# Designing a minibinder for staphylobilin-producing heme oxygenase

The target is heme oxygenase (staphylobilin-producing) from Bacillaceae.

Target sequence, possibly a single domain: MYVVMNQLHVPAEGRDNVAGRFANSAEKMREVEGCLDFMFLQPAEDENYPVVLTKWESKEAYHNWIHSDAFKKAHQPRKENLDSSPTQSNKIFEYEVPHHL

Starting binder: SNMTKEEVIKLIKKNAKKLKKIIPMGEIPLEEFNLIFVDYYEAFEELEEFYKEDPENEEFQKLKKEYDEIAFNYYAHMPVFYYFQ

A model of the two together, with the target as the first chain:
């Protein structure tokens, strides 16, 4: 089991906008091989950040998704879309999960 | 595009150097990262066209290996639906 947390550095005033961008993400992730869970986490306190959490059967399942042609085609960057998000920066944390339910 | 193969290679190497400085940062400046990667991605598409009849060329394969590594790190930092809802 492998967990990826993408911490999104978003000013407090932009957090509802960013949350809205993930409204359909759980449904889309149901189609991804080896994806076990998807969560969008809103901070409980102002000094925390939103987190996109994904859970995987293995590190290989996560890497297969990121390297897939379908992923690359769906996520090709476009200059016209770069200015529309309030997210300024991010940090990614990856975890092995030796103990779980 | 009217760029020569050598001009495309120069642009690829310049942008690869910039991206390789950003990738090891603990906090990724997404706007800068995205703008540089778009230019890098587009230049690499032009390079592929120059090498479509010689895909096993040693220089091309070296640049492709570097591109694949950089692109992996770029997509690993993208929220799944951040820019493509």
């Amino acid at each position: 089991m492998y967990v990826v947390m993408n911490q999104l550095h978003v000013p407090a005033e932009g957090r509802d906008n960013v949350a809205g961008r993930f409204a359909n993400s759980a449904e889309k992730m149901r189609e991804v091989e080896g994806c076990l869970d998807f969560m969008f986490l809103q901070p409980a306190e102002d000094e925390n950040y939103p987190v996109v959490l994904t859970k995987w059967e293995s590190k290989e399942a996560y890497h297969n998704w990121i390297h897939s042609d379908a992923f690359k085609k769906a996520h090709q960057p476009r200059k016209e879309n770069l200015d529309s998000s309030p997210t300024q920066s991010n940090k990614i944390f990856e975890y092995e999960v030796p103990h779980h339910l | 595009s009217n760029m020569t193969k050598e001009e495309v290679i120069k642009l690829i190497k310049k942008n690869a150097k910039k991206l390789k400085k950003i990738i090891p940062m603990g906090e990724i400046p997404l706007e800068e990262f995205n703008l540089i990667f778009v230019d890098y991605y587009e230049a690499f598409e032009e390079l592929e066209e120059f090498y479509k009849e010689d895909p096993e060329n040693e220089e091309f394969q070296k640049l492709k290996k570097e591109y694949d590594e950089i692109a992996f790190n770029y997509y690993a930092h993208m929220p799944v639906f951040y820019y493509f809802q």

All structures and effects on binding here are computed estimates, untested by experiment.

## The binder's second and third helices

Step 1. Binder Phe84, at the end of helix 3, rests against target Ala74 and His75. What does the smaller, polar side chain of Phe84→Asn do?

Result: Predicted binding is about unchanged, so the starting design remains the incumbent, the best so far. Asn84 only grazes target Arg21, Ala23 and Asn24, while binder Met78 takes up contact with His75, perhaps compensating.

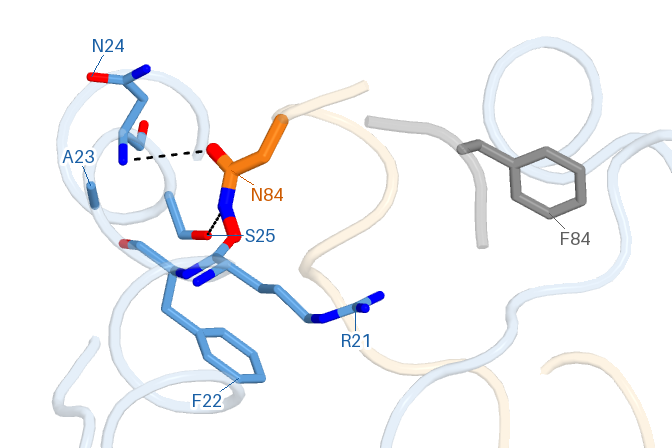
Phe84→Asn near target Arg21, Ala23 and Asn24, with the old binder overlaid on the new pose (old side chain gray, new orange, target blue). Here and below, any dashes link polar atoms that lie close in one sampled model; a bond that most other predictions lack is treated as absent in the text.

Step 2. Binder Glu42, in helix 2, just reaches target Lys79. What comes of trading its charge for a ring with Glu42→Tyr?

Result: Computed binding goes up, and the edit is kept. Tyr42 only brushes target Pro77, but the binder shifts: its Asn34 hydrogen-bonds to the target's Arg78 backbone, its Leu35 moves from target Leu82 to Lys79, and its His77 gains a backbone hydrogen bond to target Asn6. The benefit may come from this repositioning.

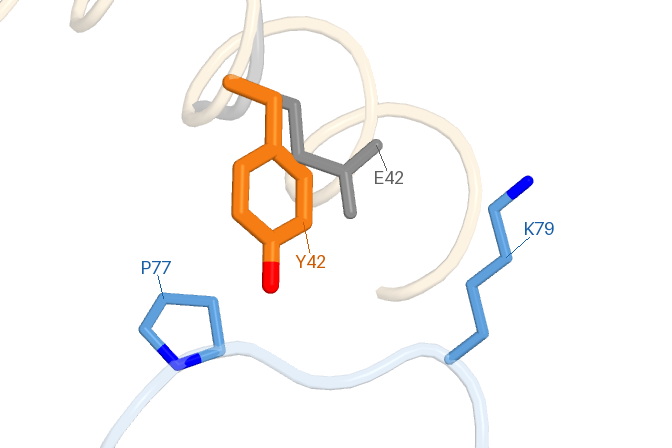
Glu42→Tyr beside target Pro77 and Lys79.

Step 3. Binder Leu35 lies against target Lys79, and binder Phe81 against target Phe71, His75 and Gln76. How do Leu35→Lys and Phe81→Gly fare together?

Result: The pair comes out far behind in the prediction and is dropped. In a shifted pose, Lys35 meets target Leu82 and Gly81 makes a backbone hydrogen bond to target Ser25. Lost aromatic packing or repulsion between lysines could be responsible, but neither edit is tested alone.

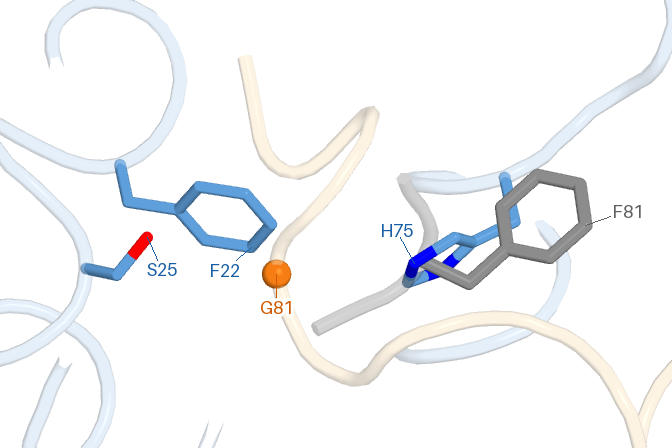
Phe81→Gly near target Phe22, Ser25 and His75, with the old binder overlaid on the new pose.

## Around the target's Gln88–Ile92 strand

Step 4. Binder Ile28 pairs backbone to backbone with target Asn90, while binder Glu31 skims target Leu82 and Gln88. What follows from Ile28→Phe with Glu31→Leu?

Result: Predicted binding is reduced, and the incumbent stays. Phe28 packs against Asn90 and Leu31 pairs with Gln88, but the pose moves. Binder Leu30 loses its packing on both, and binder Asn34 loses its bond to target Arg78. The new contacts seem to displace more useful ones.

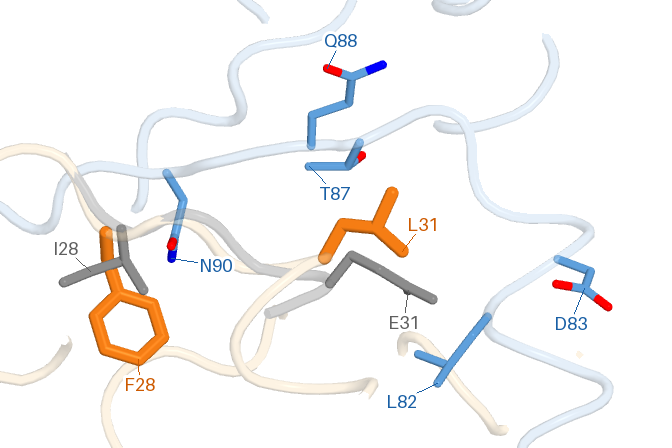
Ile28→Phe and Glu31→Leu beside target Leu82, Gln88 and Asn90.

Step 5. Binder Asn34 hydrogen-bonds to the backbone of target Arg78. Does one extra methylene, Asn34→Gln, matter?

Result: The edit is expected to hurt and is discarded. Gln34 lies on target Leu82 in an altered pose, without the hydrogen bond. The shorter amide probably has the reach this loop requires.

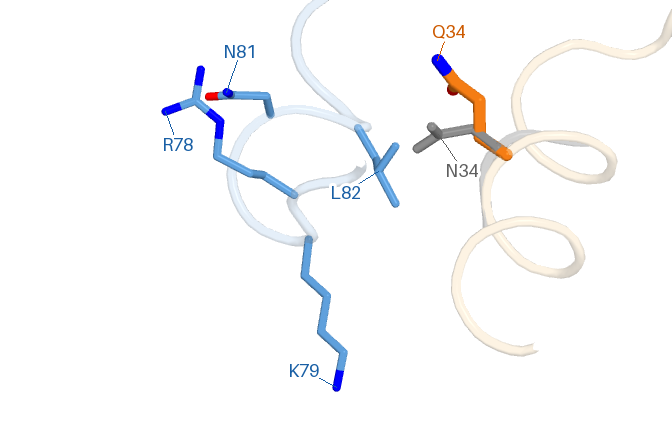
Asn34→Gln near target Arg78, Lys79 and Leu82.

Step 6. Binder Leu30, at the start of helix 2, contacts target Leu82, Gln88, Ser89 and Asn90, and pairs with the Gln88 backbone. How does its isomer do, in Leu30→Ile?

Result: It underperforms in silico, so leucine stays. Ile30 keeps the pairing but exchanges target Leu82 for Thr87, and binder Asn34 again loses its hydrogen bond. Branching next to the backbone may fit this spot less well.

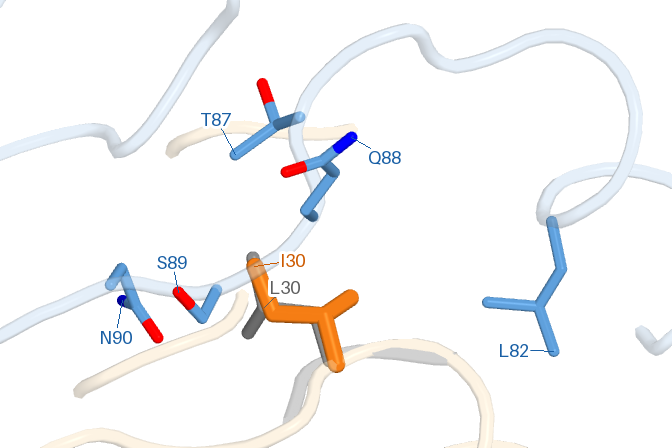
Leu30→Ile against target Leu82 and Thr87 through Asn90.

Step 7. Binder Leu30 sits on that strand, and binder Phe81 on target Phe71, His75 and Gln76. What happens with Leu30→Asn plus Phe81→Ile?

Result: Computed binding goes down sharply, and neither edit is kept. No reliable bound arrangement emerges, so contacts cannot explain the drop or divide the blame.

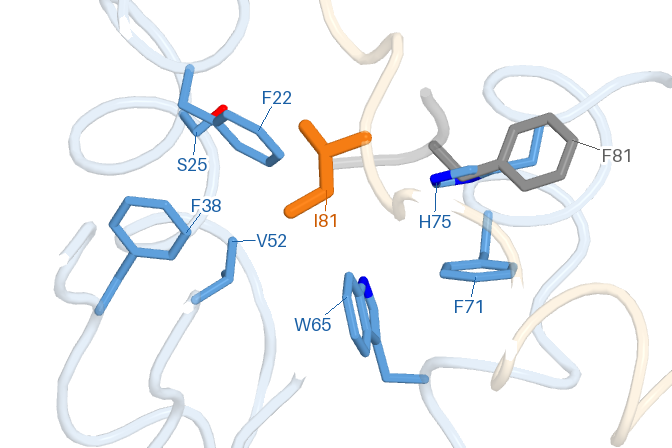
Phe81→Ile with target Phe22, Trp65, Phe71 and His75.

## Helix 3 and the target's aromatic residues

Step 8. Binder Tyr83 leans on target Arg21 and Phe22. What is the effect of Tyr83→Leu?

Result: The prediction is about level, leaving the incumbent in place. Leu83 settles against target Trp65, Phe71 and His75, while binder His77, Pro79 and Val80 lose contacts. Gains and losses may cancel.

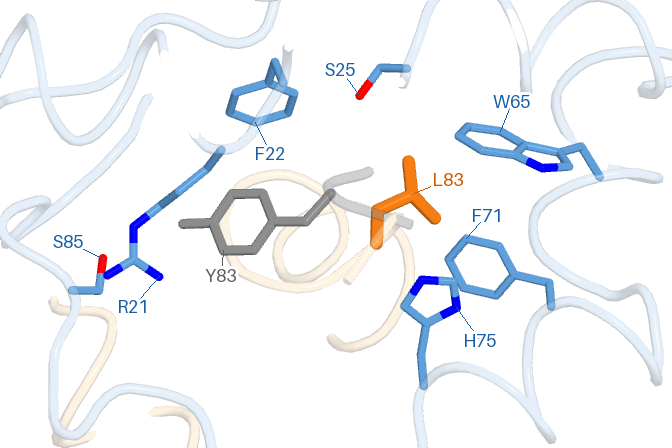
Tyr83→Leu among target Arg21, Phe22, Trp65, Phe71 and His75.

Step 9. Binder Asn34 bonds to target Arg78, and binder Tyr75 touches target Phe71, Lys72 and Pro77. Where do Asn34→Met and Tyr75→Trp lead?

Result: Predicted binding is greatly reduced, and the pair is rejected. The binder cannot be placed with confidence. Methionine lacks asparagine's amide and tryptophan adds bulk, but either explanation is conjecture.

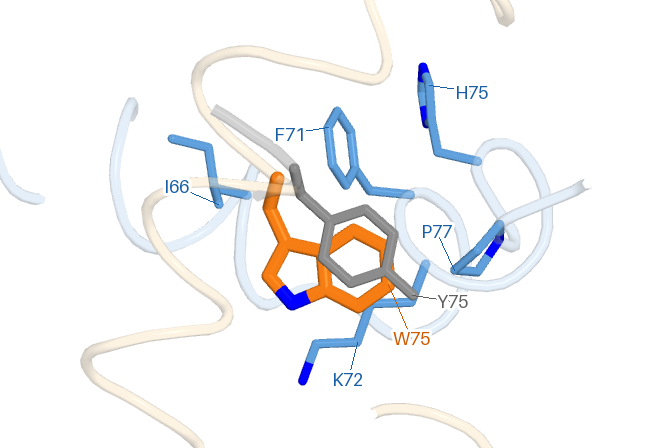
Tyr75→Trp with target Phe71, Lys72 and Pro77.

Step 10. Binder Pro79, within helix 3, touches target Leu8. What does Pro79→Gly, from rigid to flexible, bring?

Result: It outperforms in silico and joins the incumbent. Gly79 has only faint contact with target Phe71 and His75. However, binder Phe81 leaves Phe71 for target Leu8 and Thr87, and binder Tyr82 reaches His75. Removing proline's constraint plausibly lets these neighboring rings settle better.

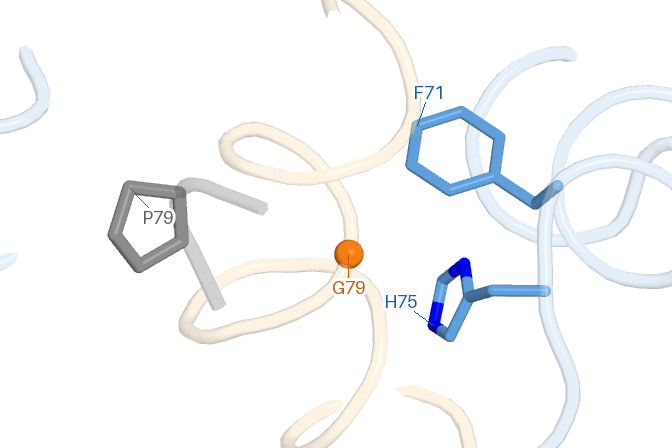
Pro79→Gly near target Phe71 and His75, with the old binder overlaid on the new pose.

## Helix 2 and the binder's tail

Step 11. Binder Glu31 makes glancing contact with target Leu82. What if Glu31→Asp shortens it?

Result: Computed binding holds roughly steady, and the edit is not adopted. Asp31 scarcely reaches target Asn81. Keeping the charge at a peripheral position probably changes little, even though binder Tyr74 gains a hydrogen bond to target His75.

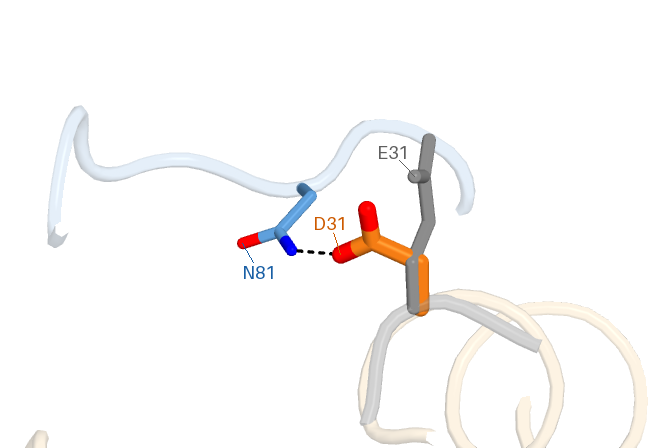
Glu31→Asp beside target Asn81.

Step 12. Binder Tyr41 rests on target Pro77. Does removing its hydroxyl with Tyr41→Phe make a difference?

Result: Predicted binding is essentially the same, so tyrosine remains. Phe41 still covers Pro77, suggesting that the ring suffices. The salt bridge from binder Asp39 to target Lys79 disappears at no evident net cost.

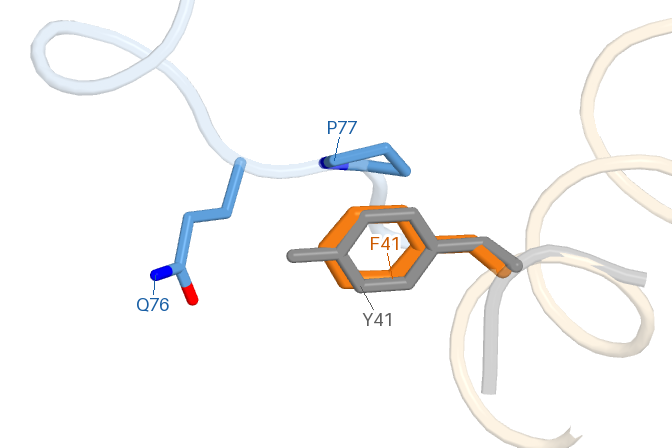
Tyr41→Phe beside target Gln76 and Pro77.

Step 13. Binder Leu30 now contacts target Leu82 and Thr87 through Asn90, still pairing with Gln88. How does Leu30→Pro compare?

Result: It falls far behind in the prediction and is set aside. Pro30 touches only target Gln88 and Ser89, and the backbone pairing is gone. Proline has no amide hydrogen to donate and restricts the backbone, which likely explains the loss.

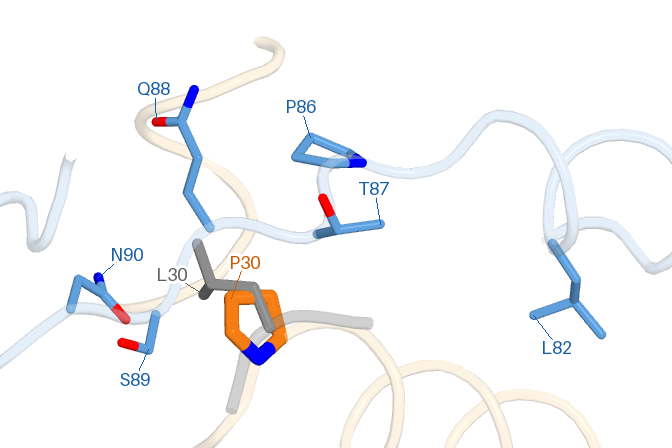
Leu30→Pro near target Leu82 and Pro86 through Asn90.

Step 14. Gln85, the binder's terminal residue, has no lasting contact with the target. What does Gln85→Ser change?

Result: Computed binding hardly moves, and the incumbent stands. Ser85 is similarly unengaged. Binder Tyr82 loses a hydrogen bond to target Asn81, which therefore appears dispensable.

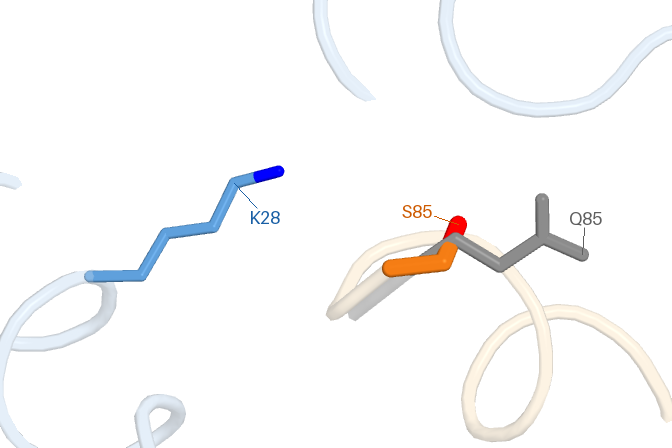
Gln85→Ser with target Lys28.

Step 15. Binder Leu30 nestles against target Leu82 and Thr87 through Asn90. What about a larger side chain, Leu30→Tyr?

Result: Predicted binding is reduced, so leucine is retained. Tyr30 preserves the backbone pairing and adds a hydrogen bond to Asn90, but loses Leu82, as isoleucine and proline do. Leucine's shape may be what lets it span both loop and strand.

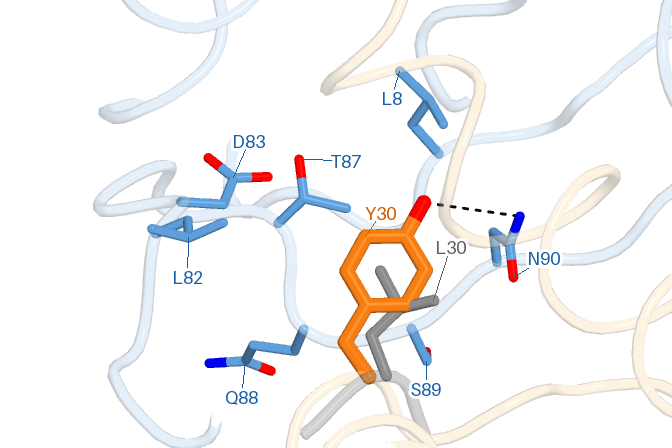
Leu30→Tyr near target Leu82, Gln88 and Asn90.

## The binder's first and third helices

Step 16. Binder His77 hydrogen-bonds to target Asn90 and packs against both Asn90 and Ile92. How does His77→Arg perform?

Result: This edit is expected to hurt and is left out. Arg77 keeps the hydrogen bonding and also bonds to the Asn90 backbone, yet packs only on Ile92. A compact ring may suit this surface better than a long, charged chain.

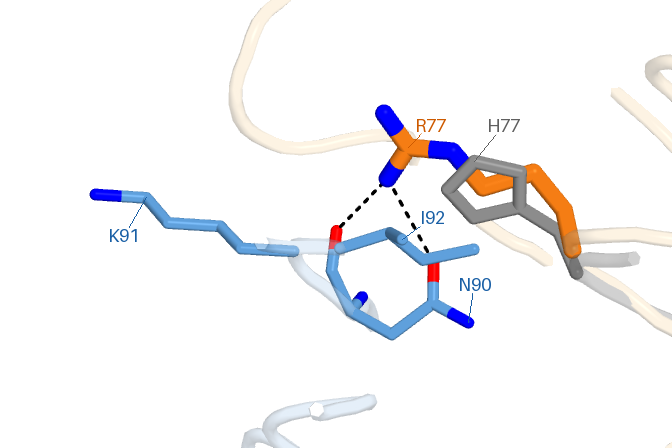
His77→Arg beside target Asn90, Lys91 and Ile92.

Step 17. Binder Leu11 and Pro24, both in helix 1, make no persistent target contact. What do Leu11→Ile and Pro24→Ala do together?

Result: The pair comes out ahead in the prediction, and both edits are kept. Neither new residue engages the target, but binder Tyr74 now packs against and hydrogen-bonds to target His75, and binder Tyr82 meets target Leu82. An indirect effect through the binder's fold is plausible, though neither edit can be credited alone.

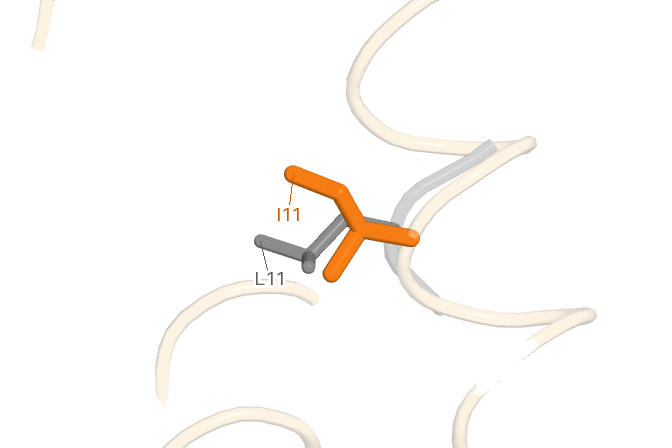
Leu11→Ile, with no target residue near enough to draw.

Step 18. Binder Phe72 lies across Tyr62, His63, Ile66 and His67 on a target helix. What is the outcome of Phe72→Leu?

Result: Computed binding goes down, and phenylalanine stays. Leu72 no longer reaches Tyr62, while binder Tyr75 and Tyr83 lose target Lys72 and Ala74, respectively. The broader ring probably covers this helix more fully.

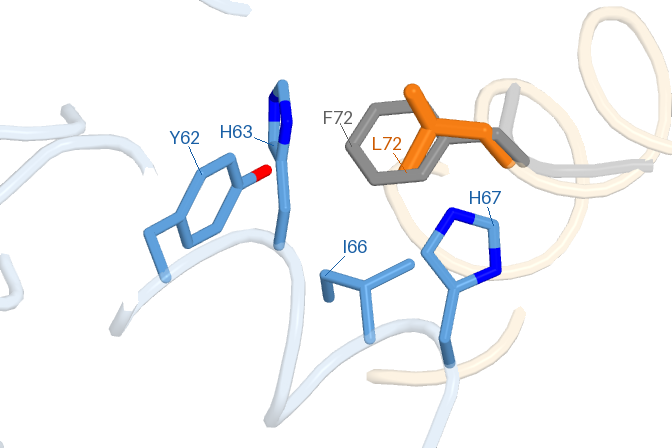
Phe72→Leu against target Tyr62, His63, Ile66 and His67.

## The interface as a whole

The best design carries Leu11→Ile, Pro24→Ala, Glu42→Tyr and Pro79→Gly. It far outperforms the starting binder in silico, and its interface is modeled with confidence.

Final binder: SNMTKEEVIKIIKKNAKKLKKIIAMGEIPLEEFNLIFVDYYYAFEELEEFYKEDPENEEFQKLKKEYDEIAFNYYAHMGVFYYFQ

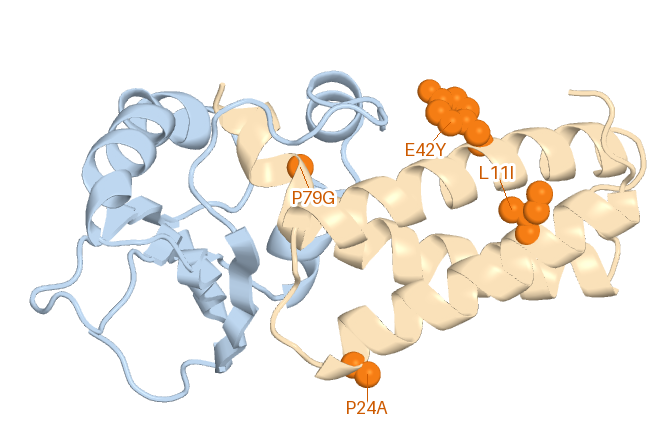
The final complex, with the target pale blue, the binder pale orange and side chains changed from the start as orange spheres.

Along the target's strand, the predictions favor backbone pairing from binder positions 28 and 30 to target Asn90 and Gln88. They prefer leucine at binder position 30 and histidine at 77, while binder Glu27, never varied, hydrogen-bonds to target His9 and Ser89. At the target's Pro77–Lys79 loop, they favor a binder with a short amide at 34 and tyrosine at 42, and accept either tyrosine or phenylalanine at 41.

In binder helix 3, the predictions favor a broad ring at 72 and glycine over proline at 79. In the final model, binder Phe81, Tyr83 and Phe84 cover a largely hydrophobic surface that includes target Leu8, Phe22, Trp65 and Phe71, although 83 and 84 each tolerate a substitution in earlier poses.

The binder edits to avoid, by these predictions, are proline at 30 above all, other reshaping of Leu30, a longer side chain at 34, a smaller one at 72 and arginine at 77. Removing the ring at 81 also looks risky, though it is tested only alongside other edits.